How does a small helical protein grip a surface where aromatic rings, charged side chains and exposed backbone lie side by side? It has to cover the nonpolar parts while compensating any polar group it takes out of water. That is the problem posed by our target, the TGS domain of Obg-like ATPase 1 from Arabidopsis thaliana.

The target sequence: NLIYFFTAGPDEVKCWQIRRQSKAPQAAGAIHTDFERGFICAEVMKFEDLKELGNEPAVKAAGKYRQEGKTYVVQDGDIIFFKF

The starting minibinder, 94 residues long: GADRLVKRWTKSYKKELGLSDKEAKKFEKVLKDLADSIEDLLKKKSKKFVKEMKKAKKKAKKKLKKNFGLSKNDADNLVGSFIIWVKADWKDNQ

Computed backbone of the complex, before any changes:
């Protein structure tokens, strides 16, 4: 009933746990409630796509790097860059 | 504090961006100033946290774009992710 998403730094990721069916603002809120309130949009890719394709530019070239809004339901294994 | 985080991210970006030692020191100062601003906001538990955080973000992004040539999106993602890490380290050290 829980899923994981990641936020990325230059060398590492942080793993965050949320309920299944949570929307992107709610995922930002799991990090901090102020981030939910300030949510604008998110950029999302799958961890598996990044692993397979090797780097972010390759993921973008494959069309697997997406901008998502307030209604996006976060999926297990999402790597998310929040805009707030 | 966040000094270890600032040093680690600077080291990573020095390598990724090919920065000289002098450029890396300037980059480190951008992250240090941002971290200090965010930590001050966390200490105050200000009701204006989001507003003041946005000001600190804008200042850091402007410097990253102007002085280090980051694209708008790369600066946005760097700064946003760094703030998340500062917040996480702050919680772990309380």
């Amino acid at each position: 009933n829980l899923i994981y998403f990641f936020t990325a730094g230059p060398d590492e990721v942080k793993c965050w746990q949320i309920r299944r069916q949570s929307k992107a603002p709610q995922a930002a809120g799991a990090i901090h409630t102020d981030f939910e309130r300030g949510f604008i949009c998110a950029e999302v890719m799958k961890f598996e796509d990044l692993k397979e394709l090797g780097n972010e530019p390759a993921v973008k070239a494959a069309g697997k790097y997406r901008q998502e809004g307030k209604t996006y339901v976060v999926q297990d294994g999402d790597i998310i860059f929040f805009k707030f | 504090g966040a000094d270890r985080l600032v040093k680690r991210w600077t080291k990573s970006y020095k390598k990724e961006l090919g920065l000289s030692d002098k450029e890396a020191k300037k980059f480190e100062k951008v992250l240090k100033d941002l971290a200090d601003s965010i930590e001050d906001l966390l200490k105050k538990k200000s009701k204006k946290f989001v507003k003041e955080m946005k000001k600190a973000k804008k200042k850091a992004k402007k410097k990253l774009k102007k002085n280090f040539g980051l694209s708008k999106n790369d600066a946005d993602n760097l700064v946003g992710s760094f703030i998340i890490w500062v917040k996480a380290d702050w919680k772990d050290n309380q």

Every structure here is predicted, and every verdict on binding is computed from those structures rather than measured. Each round makes replacements in the best design so far, called the reference, and is compared with it.

## Round 1: positions 50, 73 and 81

Is binding lost with Val50His + Asn73Tyr + Ser81Trp? Yes, predicted binding declines.

On binder helix 3, Val50 rests against target Asp34, whereas histidine finds no steady partner. On helix 4, Asn73 hydrogen-bonds to target Glu43 and Lys83, while tyrosine lies against target Phe81. Binder Ser81 bonds to the backbone of target Ala8, but tryptophan meets another patch, including target Phe47 and Leu50, because the binder docks differently. Perhaps the original arrangement cannot hold the added bulk, though we cannot blame any one replacement.

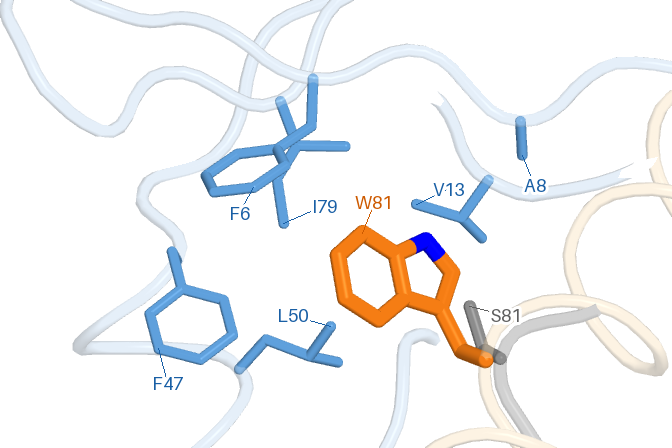
Ser81Trp near target Phe6, Val13, Phe47 and Leu50, with the old binder laid onto the new pose, the old side chain gray, the new one orange and target residues blue. These views use one predicted model apiece and draw its polar contacts as dashes; the text goes by what most predictions agree on, which may be fewer bonds.

## Round 2: position 85

Is binding better after Trp85Met, or not? It is not; the prediction is worse.

Binder Trp85, on helix 4, covers target Thr7, Ala8, Gly9, Glu12, Val13 and Lys14, and hydrogen-bonds to that glutamate. With methionine the binder shifts, bringing this position against target Phe47, Leu50 and Lys51. A flexible chain may be a poor substitute for a flat ring on the target's strands.

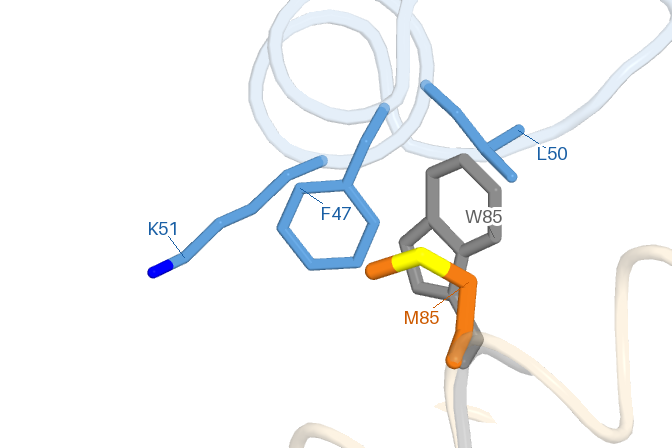
Trp85Met with target Phe47, Leu50 and Lys51, the old binder overlaid on the new pose.

## Round 3: positions 73 and 77

Would Asn73Trp + Asn77Gln hurt how this binder sticks to the target? Yes, it is predicted to hurt badly.

Both helix 4 asparagines hydrogen-bond to target Glu43 and Lys83, and Asn77 also bonds to target Tyr65 and touches Phe81. The variant cannot be placed reliably, so we have no new contacts to read. Larger side chains may crowd this polar cluster. The starting design remains the reference.

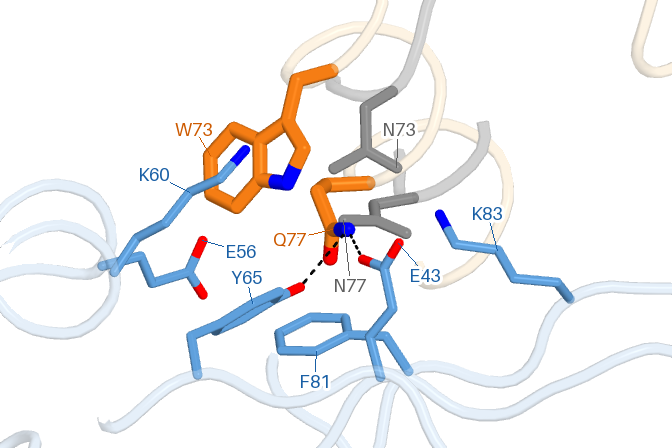
Asn73Trp + Asn77Gln with target Glu43, Tyr65, Phe81 and Lys83.

## Round 4: position 85

Could you say whether Trp85Phe is likely to hurt the interaction? It should actually help.

Phenylalanine covers the same target residues as tryptophan. It cannot hydrogen-bond to target Glu12, but binder Trp9, on helix 1, takes up that role. A smaller ring apparently suffices here, and the bond to the glutamate need not come from this position. Phe85 enters the reference.

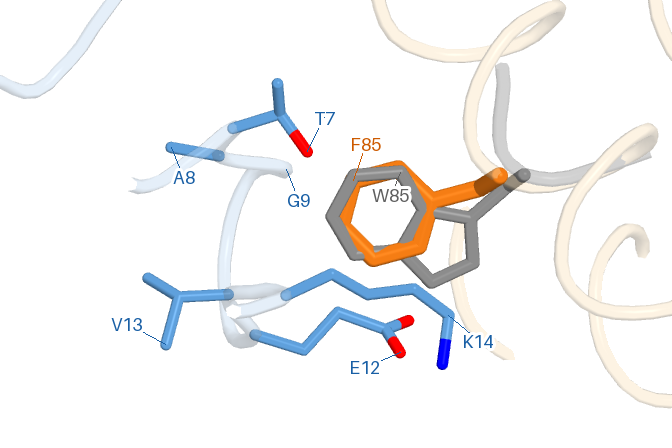
Trp85Phe with target Thr7, Ala8, Gly9, Glu12, Val13 and Lys14.

## Round 5: positions 87 and 88

Lys87Asp + Ala88Ile makes a weaker binder: true or false? False, it is modelled as stronger.

On helix 4, Asp87 stays against target His32 but gives up lysine's hydrogen bond to the backbone of target Ile31, which binder Lys91 now supplies. Binder Ile88 meets target Lys14 and Trp16, as alanine does, with more nonpolar surface to offer them. Either change could be responsible, and both are carried forward.

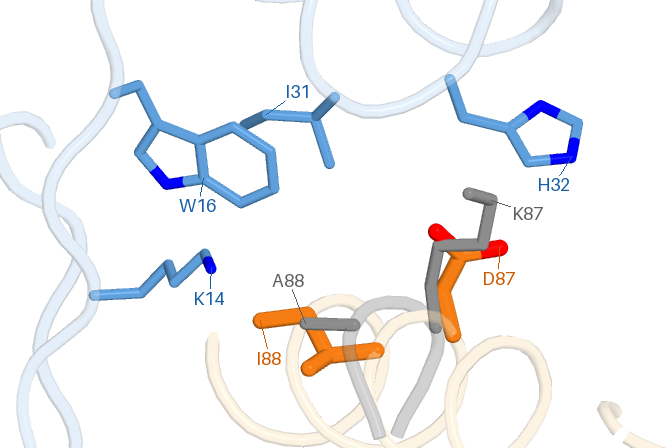
Lys87Asp + Ala88Ile with target Lys14, Trp16, Ile31 and His32.

## Round 6: positions 57, 77 and 85

Can you tell me if Lys57Ala + Asn77Thr + Phe85Trp compromises binding? It doesn't; it strengthens predicted binding.

On helix 3, Ala57 loses lysine's bond to the backbone of target Phe84. Binder Thr77 still touches target Phe81 but drops asparagine's bonds to target Glu43, Tyr65 and Lys83, and neighbouring polar links go too. In return, the restored Trp85 bonds to the backbone of target Ala8, and binder Lys54 to that of target Gly38.

Why might shedding hydrogen bonds be affordable? Exposed ones compete with water and may be worth little. We cannot divide the credit, and all three replacements enter the reference.

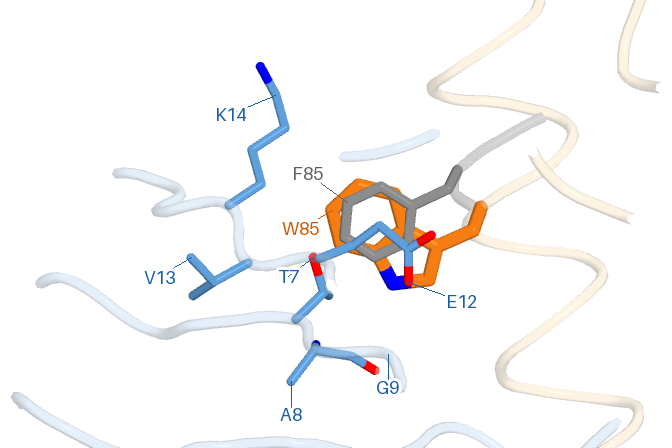
Phe85Trp with target Thr7, Ala8, Glu12, Val13 and Lys14.

## Round 7: positions 35, 85 and 87

Is binding lost with Ala35Ser + Trp85His + Asp87Tyr? No, it is predicted to be preserved.

Binder position 35, on helix 2, has no lasting target contact either way. His85 keeps target Thr7, Ala8 and Glu12 but lets go of Val13, Lys14 and the backbone bond. Tyr87 loses aspartate's bond to target His32 while lying against Ile31, His32 and Phe35. These changes may be individually mild or may offset each other. The reference stays.

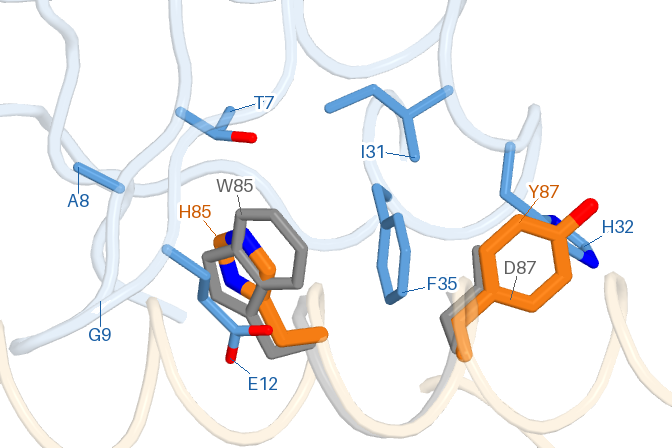
Trp85His + Asp87Tyr with target Thr7, Ala8, Glu12, Ile31, His32 and Phe35.

## Round 8: positions 9 and 53

Is binding better after Trp9His + Met53Trp, or not? No, it is computed to be far worse.

Binder Trp9 spans the target loop at Gly9, Pro10 and Glu12 and bonds to the glutamate; histidine reaches only Pro10. On helix 3, Trp53 keeps methionine's contact with target Phe84 and adds Phe35 and Gly38. Touching more need not mean fitting better: crowding there, the uncovered loop, or both could explain the drop.

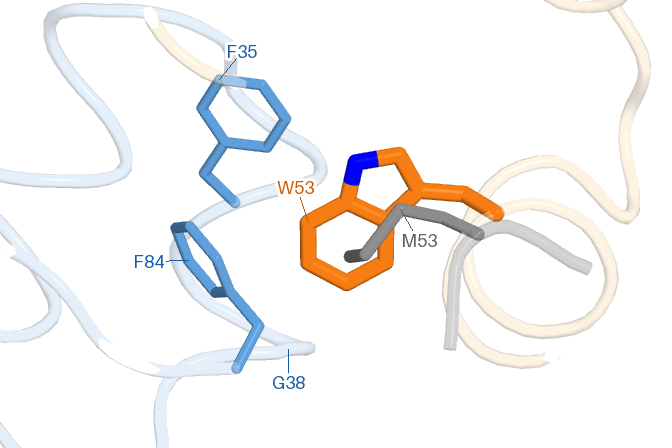
Met53Trp with target Phe35, Gly38 and Phe84.

## Round 9: positions 49 and 84

Would Phe49Tyr + Ile84Tyr hurt the binder's hold? Yes, it is expected to hurt severely.

Binder Ile84, on helix 4, sits in a largely nonpolar patch formed by target Thr7, Ile31, Phe35, Phe82 and Phe84. Tyrosine keeps these, adds target Phe81 and bonds to the backbone of target Ile80. On helix 3, Tyr49 adds target His32 to its contacts with Asp34 and Phe35. Meanwhile binder Trp9 loses target Gly9 and Glu12, suggesting that extra bulk in one place disturbs the fit elsewhere.

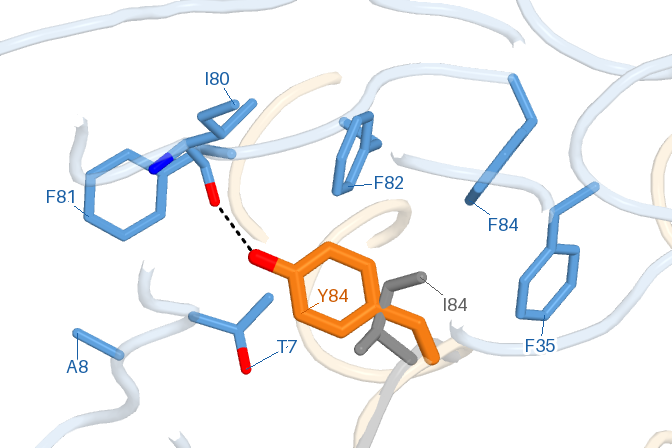
Ile84Tyr with target Thr7, Phe35, Ile80, Phe81, Phe82 and Phe84.

## Round 10: positions 61 and 85

Could you let me know whether Lys61Tyr + Trp85His is likely to hurt? No, the predicted interaction stays about the same.

On helix 3, Lys61 bonds to the backbone of target Phe84, while tyrosine makes no stable contact. Binder His85 again covers only target Thr7, Ala8 and Glu12. The lysine's bond looks dispensable, and a small ring again seems adequate at 85. Neither replacement is kept.

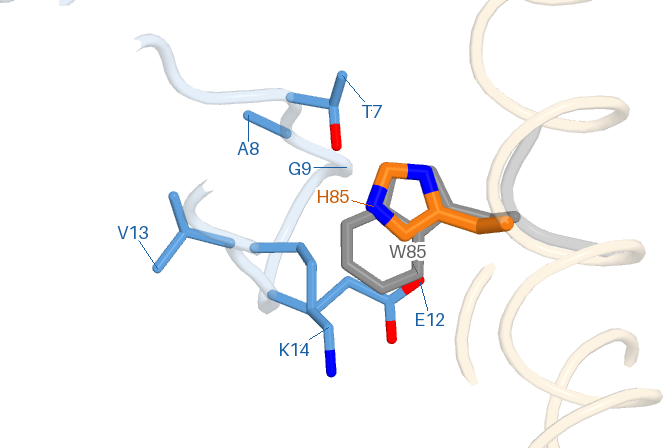
Trp85His with target Thr7, Ala8, Glu12, Val13 and Lys14.

## Round 11: positions 2, 37 and 87

True or false: Ala2Ser + Ser37Ala + Asp87Gln weakens the binder? False; its modelled binding barely shifts.

Binder positions 2, in a loop, and 37, on helix 2, stay out of the interface. Gln87 remains against target His32 and Phe35, exchanging a bond to His32 for one to the Ile31 backbone, while binder Lys91 loses its bonds to both. This polar edge seems able to rearrange cheaply. The reference is unchanged.

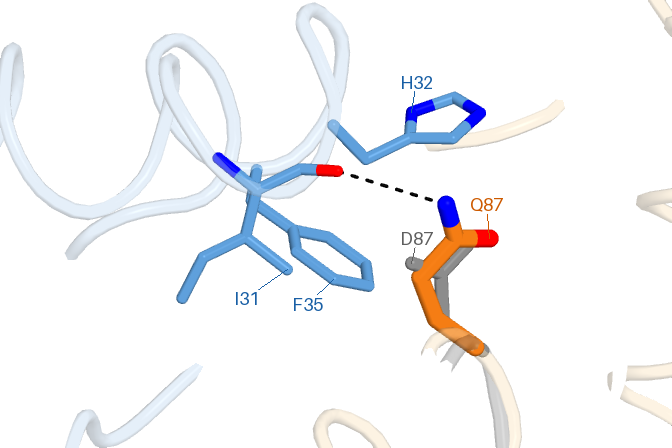
Asp87Gln with target Ile31, His32 and Phe35.

## Round 12: positions 50, 77 and 85

Does Val50Gly + Thr77Asn + Trp85Asp compromise binding? Yes, predicted binding is heavily compromised.

Binder Asp85 forms a salt bridge with target Lys14, but it gives up the ring's broad coverage and puts negative charge beside target Glu12. Gly50 only grazes target Asp34 and Arg37, where valine rests, and glycine tends to destabilize helices. Asn77 regains a bond to target Tyr65. Lost packing and charge repulsion are plausible causes, though neither is isolated.

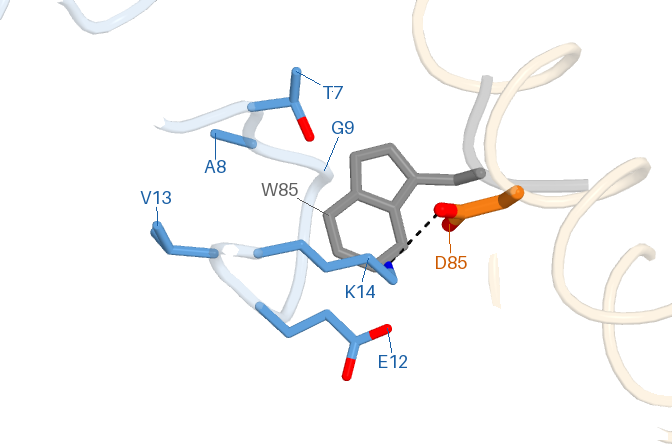
Trp85Asp with target Thr7, Ala8, Glu12 and Lys14.

## Round 13: position 89

Is binding lost with Asp89Glu? No, it should be preserved.

Neither acid at this helix 4 position engages the target steadily. Elsewhere, binder Arg4 and Arg8 gain salt bridges to target Glu12 and Asp11, respectively, while binder Trp9 releases Glu12. Keeping the same charge outside the interface plausibly matters little, and the reference stands.

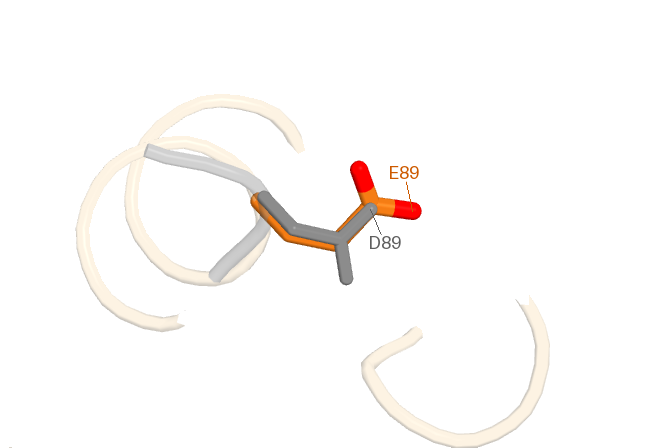
Asp89Glu, with no target residue close enough to be drawn.

## Round 14: position 88

Is binding better after Ile88Pro, or not? It is not; the prediction is much worse.

Binder Ile88 leans on target Lys14 and Trp16, and proline holds neither. Proline also lacks the backbone hydrogen needed for regular helical bonding. It probably distorts helix 4, which carries much of the interface.

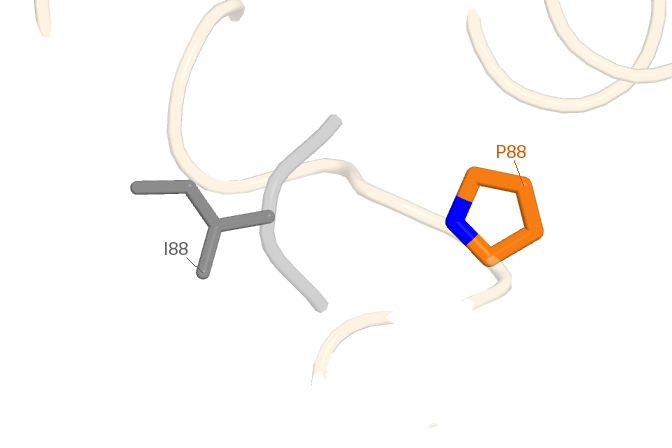
Ile88Pro, with the old binder overlaid on the new pose and no target residue near enough to draw.

## Round 15: positions 42 and 49

Would Leu42Thr + Phe49Gln hurt how the binder sticks? No, the models suggest no real effect.

On helix 2, Thr42 loses leucine's glancing contact with target His32. Binder Gln49 merely brushes target Asp34, whereas phenylalanine lies against both Asp34 and Phe35. That ring appears dispensable, although new contacts, including binder Ser81 bonding to the target Ala8 backbone, may compensate. We keep the reference.

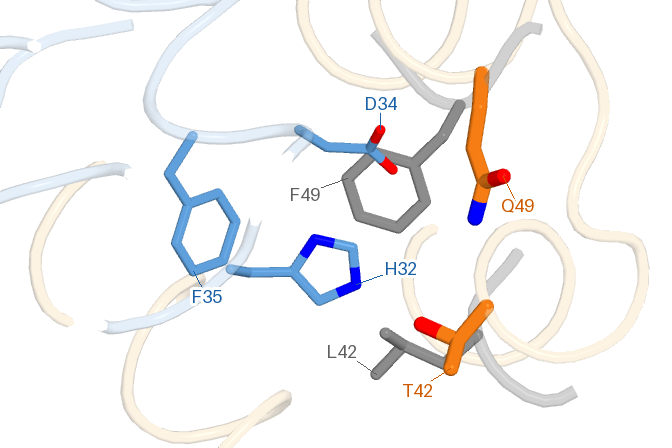
Leu42Thr + Phe49Gln with target His32, Asp34 and Phe35.

## Round 16: positions 3, 45 and 88

Would you say Asp3Glu + Lys45Gly + Ile88Ala is likely to hurt the interaction? No, it is expected to stay much the same.

Binder positions 3, on helix 1, and 45, in a loop, have no steady target partner before or after. Ala88 keeps target Lys14 but loses Trp16. Since alanine is tolerated here, proline's damage more likely comes from the backbone than from lost bulk. Nothing is carried forward.

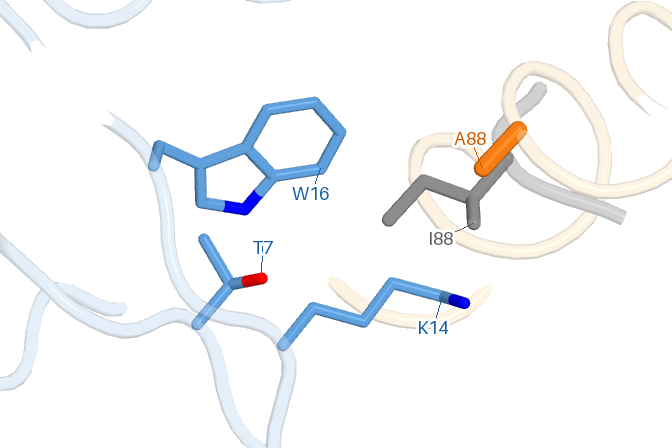
Ile88Ala with target Thr7, Lys14 and Trp16.

## Round 17: positions 9, 50 and 85

Trp9Phe + Val50His + Trp85Tyr makes a weaker binder: true or false? True, it is predicted to be far weaker.

Binder Phe9 retains only target Pro10 and cannot bond to Glu12. His50 bonds to target Arg37 but leaves Asp34. Tyr85 stays on the strands, bonding to target Thr7 instead of Ala8 and losing Val13. The retreat from the loop echoes round 8, which casts suspicion on position 9, but His50 also appears in the weaker design of round 1.

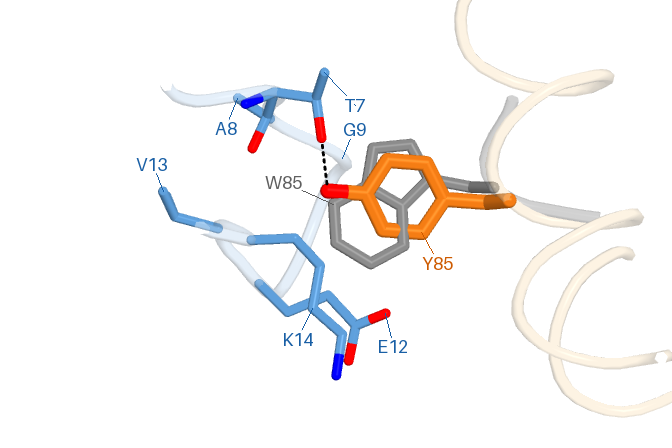
Trp85Tyr with target Thr7, Ala8, Gly9, Glu12 and Lys14.

## Round 18: positions 49 and 53

Can you tell me if Phe49Thr + Met53Tyr compromises binding? Yes, computed binding falls sharply.

Binder Thr49 only skims target Asp34. Tyr53 leaves methionine's partner, target Phe84, for Asp34 and Phe35, and binder Ile84 loses target Thr7. Because round 15 tolerates removing the ring at 49, a bulky ring at 53 is the likelier culprit, consistent with round 8 though never tested alone.

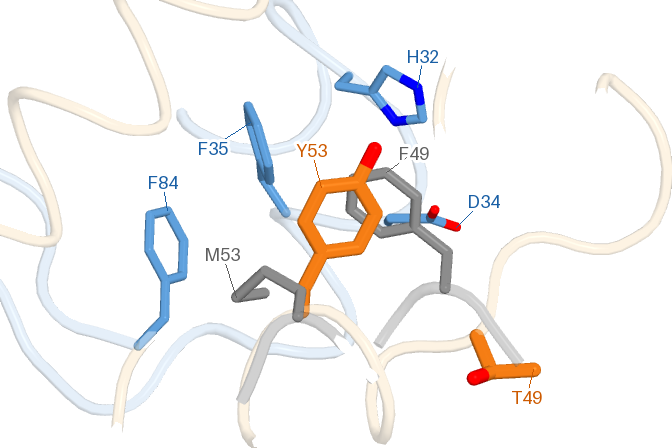
Phe49Thr + Met53Tyr with target His32, Asp34, Phe35 and Phe84.

## What does this target want?

The best design is the reference from round 6, which differs from the start by Lys57Ala + Asn77Thr + Lys87Asp + Ala88Ile. Its predicted binding is far better, and its interface is modelled with confidence.

Its sequence: GADRLVKRWTKSYKKELGLSDKEAKKFEKVLKDLADSIEDLLKKKSKKFVKEMKKAAKKAKKKLKKNFGLSKNDADTLVGSFIIWVDIDWKDNQ

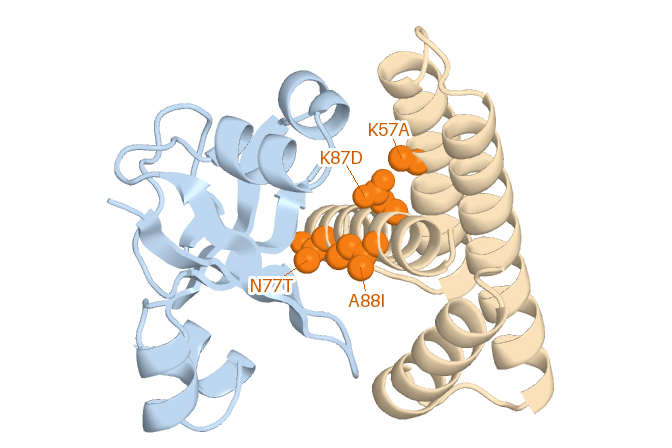
The final complex, with the target pale blue, the binder pale orange and side chains that differ from the start as orange spheres.

The predictions favor an intact helix 4, with binder Ile84 in the target's nonpolar patch and a ring at 85 over target Thr7, Ala8 and Glu12. Tryptophan, phenylalanine and histidine all serve there, while tyrosine appears only in a poor combination. They also favor keeping binder Trp9 across the target's Pro10 loop, Val50 against target Asp34 and Arg37, and flexible Met53 against target Phe84. As with Ile84, that evidence comes from combined replacements.

The edges look more forgiving. The best design sets a compact Thr77 against target Phe81, Asp87 beside target His32 and Ile88 on target Lys14 and Trp16. Yet predicted binding holds in variants with glutamine or tyrosine at binder position 87, alanine at 88 or glutamine at 49.

What should a binder avoid? The predictions argue directly against proline at 88 and methionine at 85. More tentatively, they disfavor an acid at 85, smaller rings at 9, glycine or histidine at 50, and bulky aromatics at 53, 73, 81 and 84. Here they reward side chains that fit the available space over those that simply touch more of the target.